The target is a multidrug transporter from Lachnospiraceae, possibly just one domain of it: MDIRKQDWKLFREKVPEWQELYMEKLLKQYIALLSDESSYASKRFWKLDEKIKKDKRTPGVQLQLDKSEMEIDTAHLIMDGAITLDDLSDFSKEFQDTVNSLIERFN

The starting binder is a nanobody, numbered sequentially like the target: QVQLVESGGGSVQAGGSLRLSCAASGSTSIIAQMGWFRQAPGKEREGVAALSTYSGDTYYADSVKGRFTVSLDNAKNTVYLQMNSLKPEDTALYYCAALTAFTYININPENYDYWGQGTQVTVSA

Structure prediction before any mutation:
């Protein structure tokens, strides 16, 4: 089995768990946003709307699930705080190196 | 785990209609997307229709647009494929499949985690 095919299989297995944990983190952020009584209710309402719209465009909430984007999606998951580099320990070295390179380029 | 059981297949004359059902059981709360696929003899399995269980977004292959409708009954954990104006080219083994990652609507069979055993649809001229 080709190394990248093995990484893809593992990625598909991990993504649902990563997304669930990330959305739990997002829910805590939304609660904090809504609880900030120093801001008017209308401001909190529309800030939540904007934040959910933005979060829905991140791979931790939904993604294309396309093999050609696997490393890019993983880099964004790390940059968004959904996962860490330690979560990649079972992936090939080539995959981990590519993801690290992408993170450096996006910064 | 998730089990998928298709039903509603059969034989029909061209121009007729059939409704396929796919009942999901087990850990159904993890299902983010349901898809219908088909495979005719000697051909690759192809995506027919898909529906997101959380957003309601749908997809249809060009060959079935306007003729097929996918829908979901959340209370029964059952997805349906209403097939109207059937053609002999629609003859195939139809599979239901489920995807657990939260994705934009997707009909790539490699991404689907759980599969039914299939139900035969035969459309005679």
């Amino acid at each position: 089995m080709d190394i990248r095919k093995q990484d893809w299989k593992l990625f598909r297995e991990k993504v649902p768990e990563w997304q669930e944990l990330y959305m739990e983190k997002l829910l805590k952020q939304y609660i904090a946003l809504l609880s900030d009584e120093s801001s008017y209710a209308s401001k909190r309402f529309w800030k939540l709307d904007e934040k959910i719209k933005k979060d829905k465009r991140t791979p931790g909430v939904q993604l294309q699930l396309d093999k050609s984007e696997m490393e890019i999606d993983t880099a964004h998951l790390i940059m968004d705080g959904a996962i860490t580099l330690d979560d990649l320990s079972d992936f090939s070295k080539e995959f981990q190196d590519t993801v690290n390179s992408l993170i450096e380029r996006f910064n | 785990q998730v089990q998928l059981v298709e039903s509603g297949g059969g034989s029909v004359q061209a121009g007729g209609s059939l409704r396929l059902s796919c009942a999901a059981s087990g850990s159904t709360s993890i299902i983010a997307q349901m898809g219908w696929f088909r495979q005719a003899p000697g051909k690759e399995r192809e995506g027919v229709a898909a529906l997101s269980t959380y957003s309601g977004d749908t997809y249809y292959a060009d060959s079935v647009k306007g003729r097929f409708t996918v829908s979901l009954d959340n209370a029964k954990n059952t997805v349906y494929l209403q097939m109207n104006s059937l053609k002999p080219e629609d003859t195939a083994l139809y599979y239901c499949a489920a995807l657990t990652a939260f994705t934009y609507i997707n009909i790539n069979p490699e991404n689907y985690d759980y599969w039914g055993q299939g139900t035969q649809v035969t459309v005679s001229a």

Every structure and binding outcome here is computed, and none has been measured.

Would a nanobody carrying A101->I, Y104->A and N111->S have a poorer grip on the target? Yes, binding is predicted to weaken. All three replacements sit in the binder's CDR3 loop. I101 reaches more of the target, but A104 keeps only a backbone hydrogen bond to target L63, giving up the tyrosine's packing along Q62, L63 and Q64. S111 leaves target L65 for R12, and binder Y54 loses its hydrogen bond to target Q62. The losses seem to outweigh the gains, so the starting design remains the template for the next mutant.

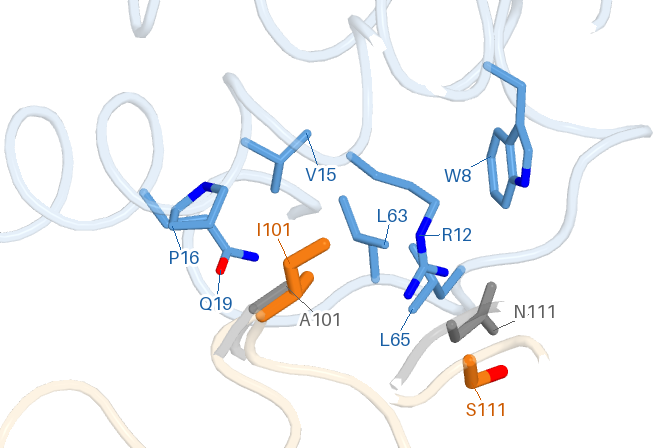
A101->I and N111->S near target R12, V15, P16, L63 and L65, with old side chains gray, new ones orange and target residues blue. In every panel, a dashed line is a polar contact in that particular model; the text counts only contacts that most of the models share.

Would F102->L, Y104->P and E110->D help or hurt the interaction? Hurt, and badly, according to the prediction, which finds no reliable placement for this mutant. In the template, F102 and Y104 both form backbone hydrogen bonds with target L63. Proline has no amide hydrogen and could disrupt that pairing, though the other replacements may share the blame.

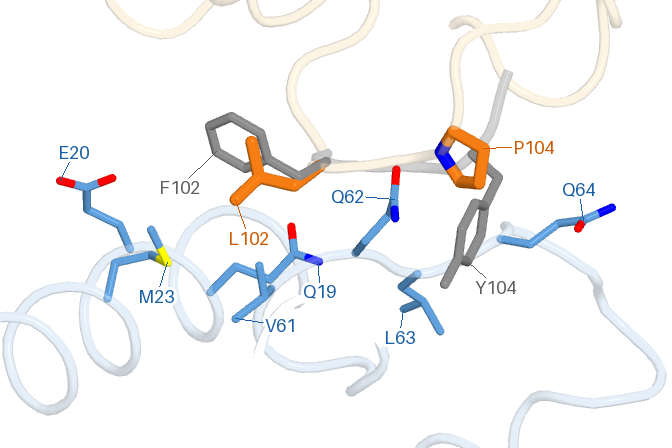
F102->L and Y104->P beside target Q19, M23, Q62, L63 and Q64.

How would Q33->A, T100->K and N111->A affect the bound state? It is predicted to be stabilised. Binder T100 only grazed target P16, whereas K100 rests against it and forms a salt bridge with E13 on the same helix. A111 gives up a hydrogen bond but still touches target L65, and CDR1 position 33 makes no lasting contact either way. Binder A101 also picks up target V15, and binder E110 gains a backbone hydrogen bond to target W8. The new charge pair is a plausible contributor, and all three replacements enter the template.

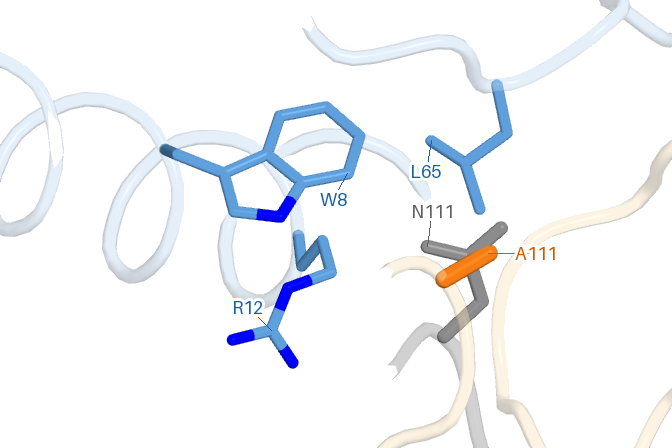
N111->A with target W8, R12 and L65.

If the template acquires A101->E, F102->D and E110->I, which way does binding move? Sharply downward, most likely, with no dependable complex modelled. Binder A101 lies against target V15 and P16, and F102 against target Q19, M23 and Q62, so two carboxylates would probably be costly to bury here. Isoleucine also cannot keep the salt bridge that the template's E110 makes with target K67.

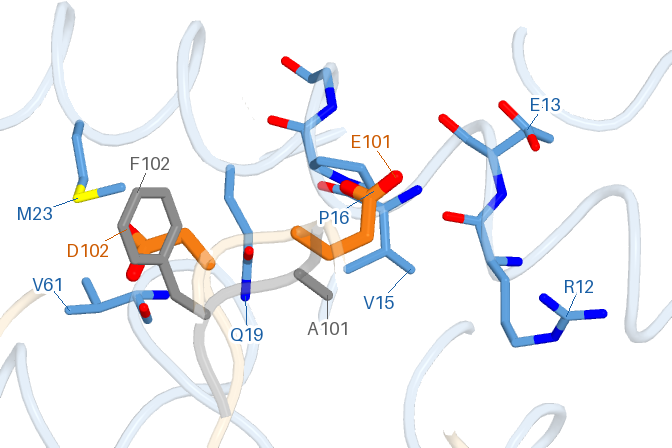
F102->D and A101->E laid onto the template's pose, near target V15, P16, Q19 and M23.

Does combining A101->D, Y104->T and I105->Q gain affinity? No, predicted affinity falls steeply, and the binding geometry becomes uncertain. Binder I105 has no stable contact to lose, so suspicion falls on the other two. Aspartate brings charge to the nonpolar patch at target V15 and P16, while threonine is probably too short to cover target Q62 to Q64 as tyrosine does.

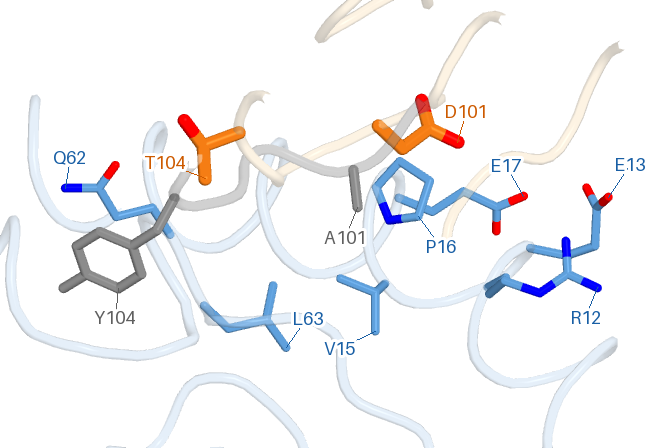
Y104->T and A101->D laid onto the template's pose, near target V15, P16, Q62 and L63.

Would F102->L with A111->F loosen the binder's hold? Yes, it is expected to weaken greatly, and no convincing bound arrangement emerges. Leucine keeps position 102 hydrophobic but lacks the flat ring that lies against target Q19, M23 and Q62. Phenylalanine at 111 may crowd target L65, where alanine fits. Either replacement could be responsible.

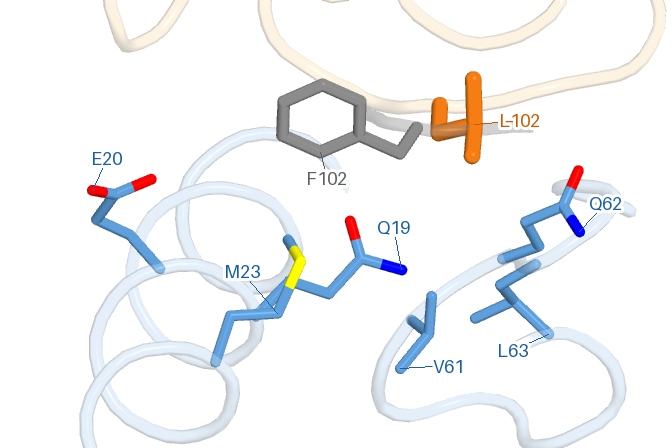
F102->L among target Q19, M23, Q62 and L63.

Do K100->R, N106->Y and E110->I help or hurt? They hurt severely in the prediction, leaving the binder's position unresolved. Arginine preserves the positive charge facing target E13, though with a different shape. Tyrosine displaces the small amide that bonds to the backbone of target Q64, and isoleucine removes the charge paired with target K67. Disturbing several polar links at once may be too much.

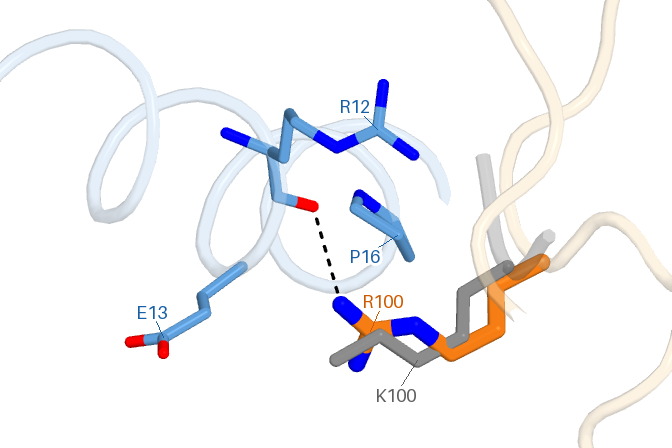
K100->R next to target R12, E13 and P16.

What do F102->W, A111->L and D113->E do to the bound state? It is computed to be strongly destabilised, with no trustworthy structure to inspect. Each replacement keeps the general chemistry but adds size: at 102 against target Q19 and M23, at 111 against target L65, and at 113, where aspartate forms a salt bridge with target R12. At least one of these sites may have little room to spare.

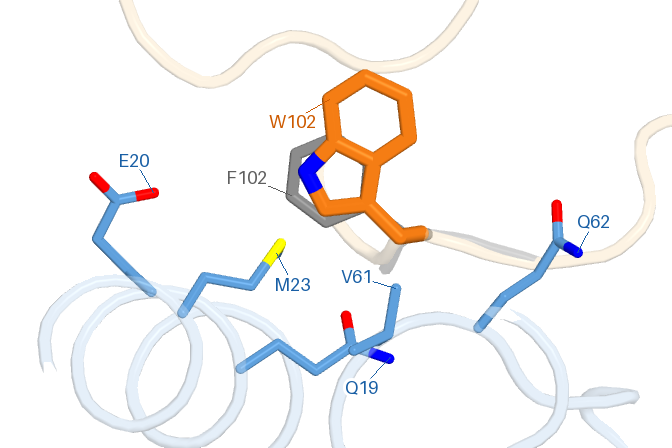
F102->W beside target Q19, E20, M23 and Q62.

Suppose the template takes on A101->S and T103->L: where does binding go? Far downward, most likely, and the mutant has no well-defined docking position. Serine puts a hydroxyl against nonpolar target V15 and P16. Leucine swaps the compact threonine on target L65 for a longer side chain, which may not fit even though the partner is hydrophobic.

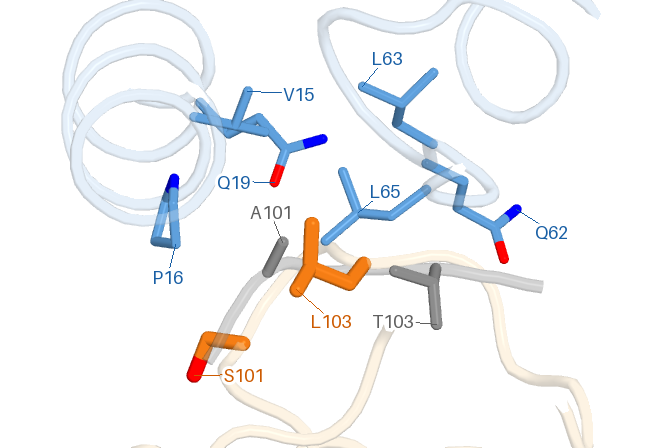
T103->L and A101->S near target V15, P16, L63 and L65.

Is A32->S with I105->P a gain in affinity? Yes, predicted affinity improves. Binder position 32, in CDR1, has no persistent target contact before or after, and P105 only brushes target Q64. Its neighbour N106, however, gains a hydrogen bond to the backbone of target L65. Proline may stiffen CDR3 in a useful shape, but the replaced residues' own contacts do not explain the gain. Both are carried forward.

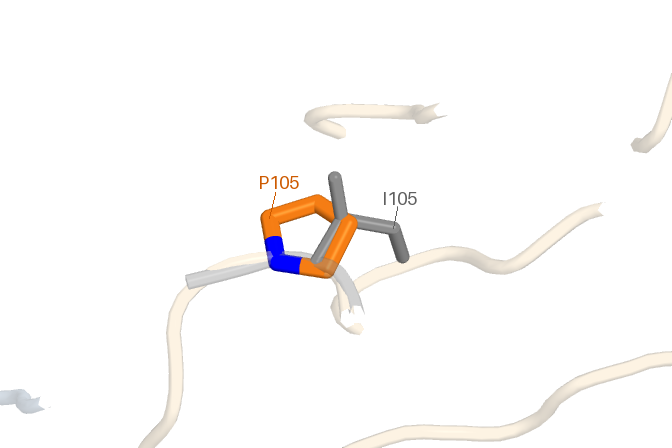
I105->P, with no target residue close enough to be drawn.

Would T103->S, P105->E and N108->Y hurt the binder's grip? Yes, modelled binding is much weaker, and the complex is no longer clearly defined. Serine lacks the methyl group that threonine can offer target L65, and glutamate removes the proline's backbone restraint. Tyrosine adds bulk where binder N108 just skims target L65 and D66. Their separate effects cannot be untangled.

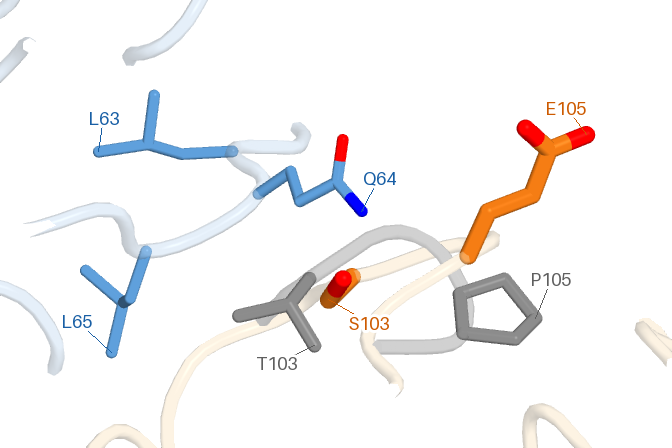
T103->S and P105->E alongside target L63, Q64 and L65.

Would S52->N, Y54->F and N106->Q help or hurt the interaction? Help, the prediction says. The longer Q106 keeps the hydrogen bond to the backbone of target L65 and now also lies against Q64 and L65, while binder N108 gains its own bond to that backbone. In CDR2, position 52 still has no steady partner, and F54 loses the tyrosine's hydrogen bond to target Q62. A closer fit along the target loop probably outweighs that loss, and this mutant becomes the template.

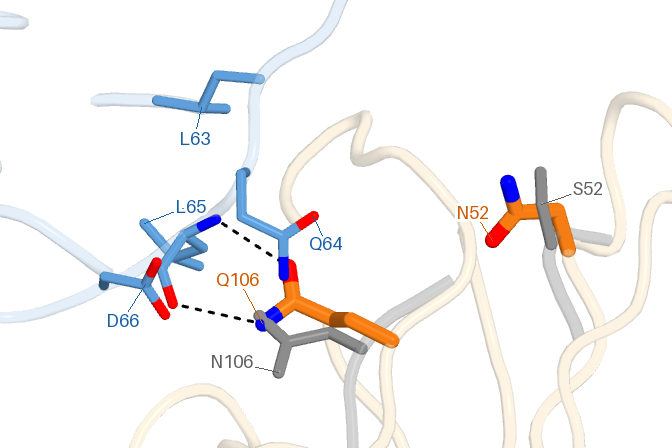
N106->Q and S52->N, with target L63, Q64, L65 and D66.

How would you characterise the impact of K100->M and F102->G? The modelled bound state is heavily destabilised, and its geometry cannot be trusted. Methionine might still touch target P16 but cannot form lysine's salt bridge with target E13. Glycine removes the whole ring from target Q19, M23 and Q62, and may loosen the backbone that pairs with target L63.

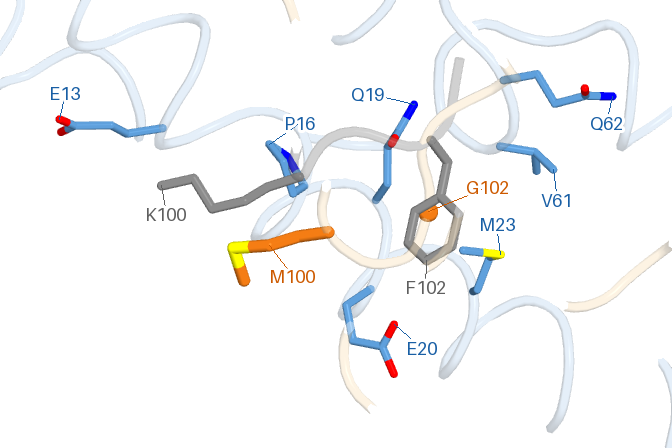
F102->G and K100->M near target E13, P16, Q19, M23 and Q62.

If K100->R, Y104->L and D113->E enter the template, which direction does binding take? Downward, most likely. R100 stays against target P16 but loses the salt bridge to E13. L104 keeps the backbone bond to target L63, yet its packing shrinks to Q62 alone. E113 hardly reaches target R12, the aspartate's salt-bridge partner, and a new backbone bond from binder Y112 to R12 apparently does not compensate. Keeping a charge, it seems, does not guarantee keeping its pairing.

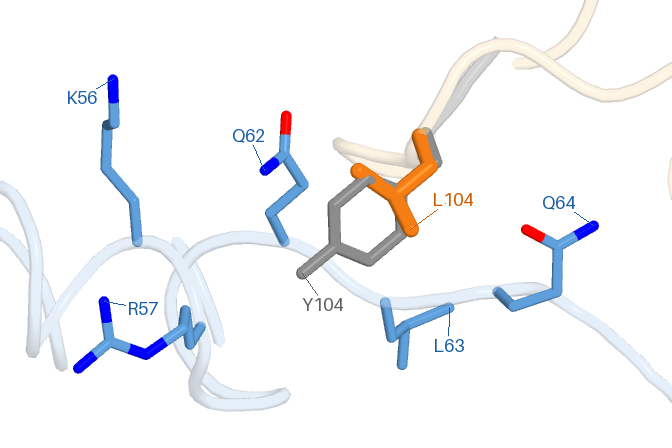
Y104->L with target K56, R57, Q62, L63 and Q64.

Do Y104->S, E110->A and A111->Q raise affinity? No, computed affinity drops a long way, and the mutant finds no clear seat on the target. Serine cannot match the ring's coverage of target Q62 to Q64, and alanine cannot pair with target K67. Glutamine puts a larger, polar group against target L65. Any of these could contribute.

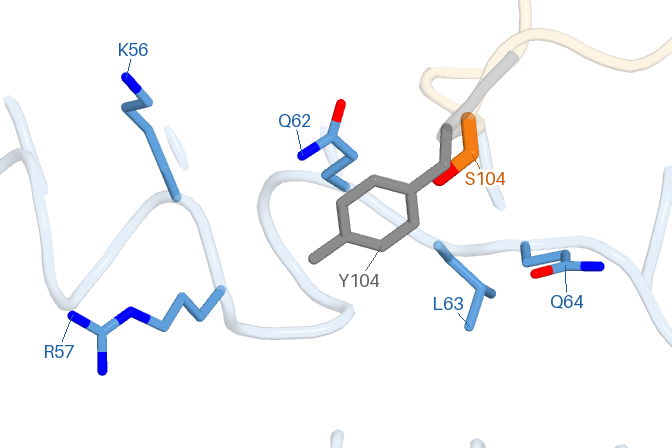
Y104->S with target K56, R57, Q62, L63 and Q64.

Would K100->Y, F102->G and T103->R weaken the binder's hold? Yes, drastically in the prediction, which settles on no credible complex. The mutant gives up both the positive charge facing target E13 and the ring against target Q19 and M23. It also puts a long, charged arginine where threonine meets target L63 and L65, probably a poor match for two leucines.

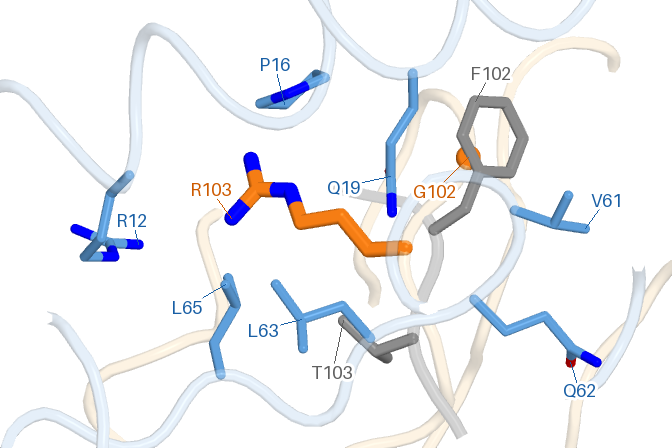
T103->R and F102->G near target Q19, Q62, L63 and L65.

Would N108->D, A111->P and D113->G help or hurt? They are predicted to hurt a great deal. D108 loses the asparagine's hydrogen bonds to target D66 and the L65 backbone, plausibly because a carboxylate cannot donate them and repels D66. G113 loses the salt bridge to target R12. P111 still rests on target L65, while binder E110 rearranges its contacts with target W8. The lost polar links are the likeliest cause, and the template is kept.

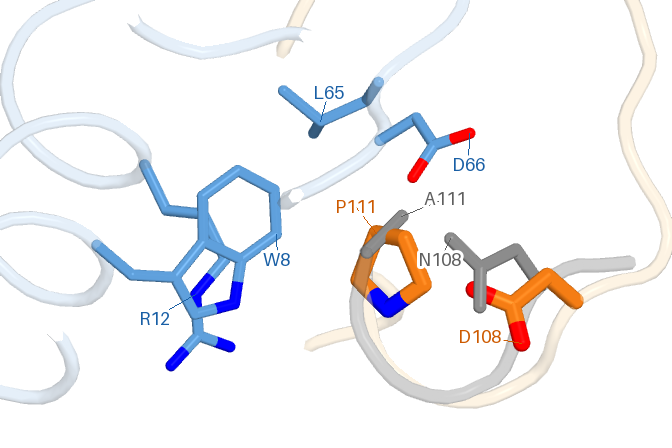
A111->P and N108->D beside target W8, R12, L65 and D66.

The best design, predicted to bind far better than the start, carries A32->S, Q33->A, S52->N, Y54->F, T100->K, I105->P, N106->Q and N111->A: QVQLVESGGGSVQAGGSLRLSCAASGSTSIISAMGWFRQAPGKEREGVAALNTFSGDTYYADSVKGRFTVSLDNAKNTVYLQMNSLKPEDTALYYCAALKAFTYPQINPEAYDYWGQGTQVTVSA

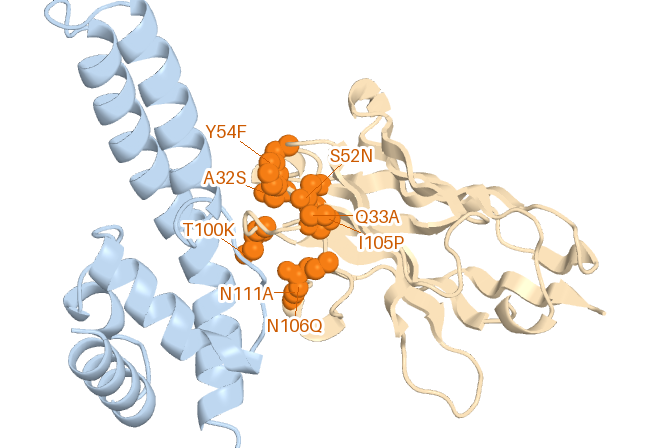
The final complex, with the target pale blue, the binder pale orange and side chains that differ from the start as orange spheres.

The predictions favor a CDR3 that spans the target's helix around R12 to M23 and its loop from Q62 to D66. At the centre are binder F102 and Y104, whose rings lie against the target while their backbones pair with its L63. Around them, compact residues are preferred: A101 against target V15, T103 against target L63 and L65, and A111 against target L65. Proline suits binder position 105, and the amides Q106 and N108 supply hydrogen bonds to the target loop. Binder K100, E110 and D113 pair with target E13, R12's neighbour on the helix, then K67 and R12 itself, respectively.

Because the replacements all come in groups, these preferences for single positions are inferences. Still, the predictions argue against replacing either central ring, putting polar or charged groups at 101, adding bulk at 103 or 111, or altering the salt-bridging side chains, even for others of the same charge.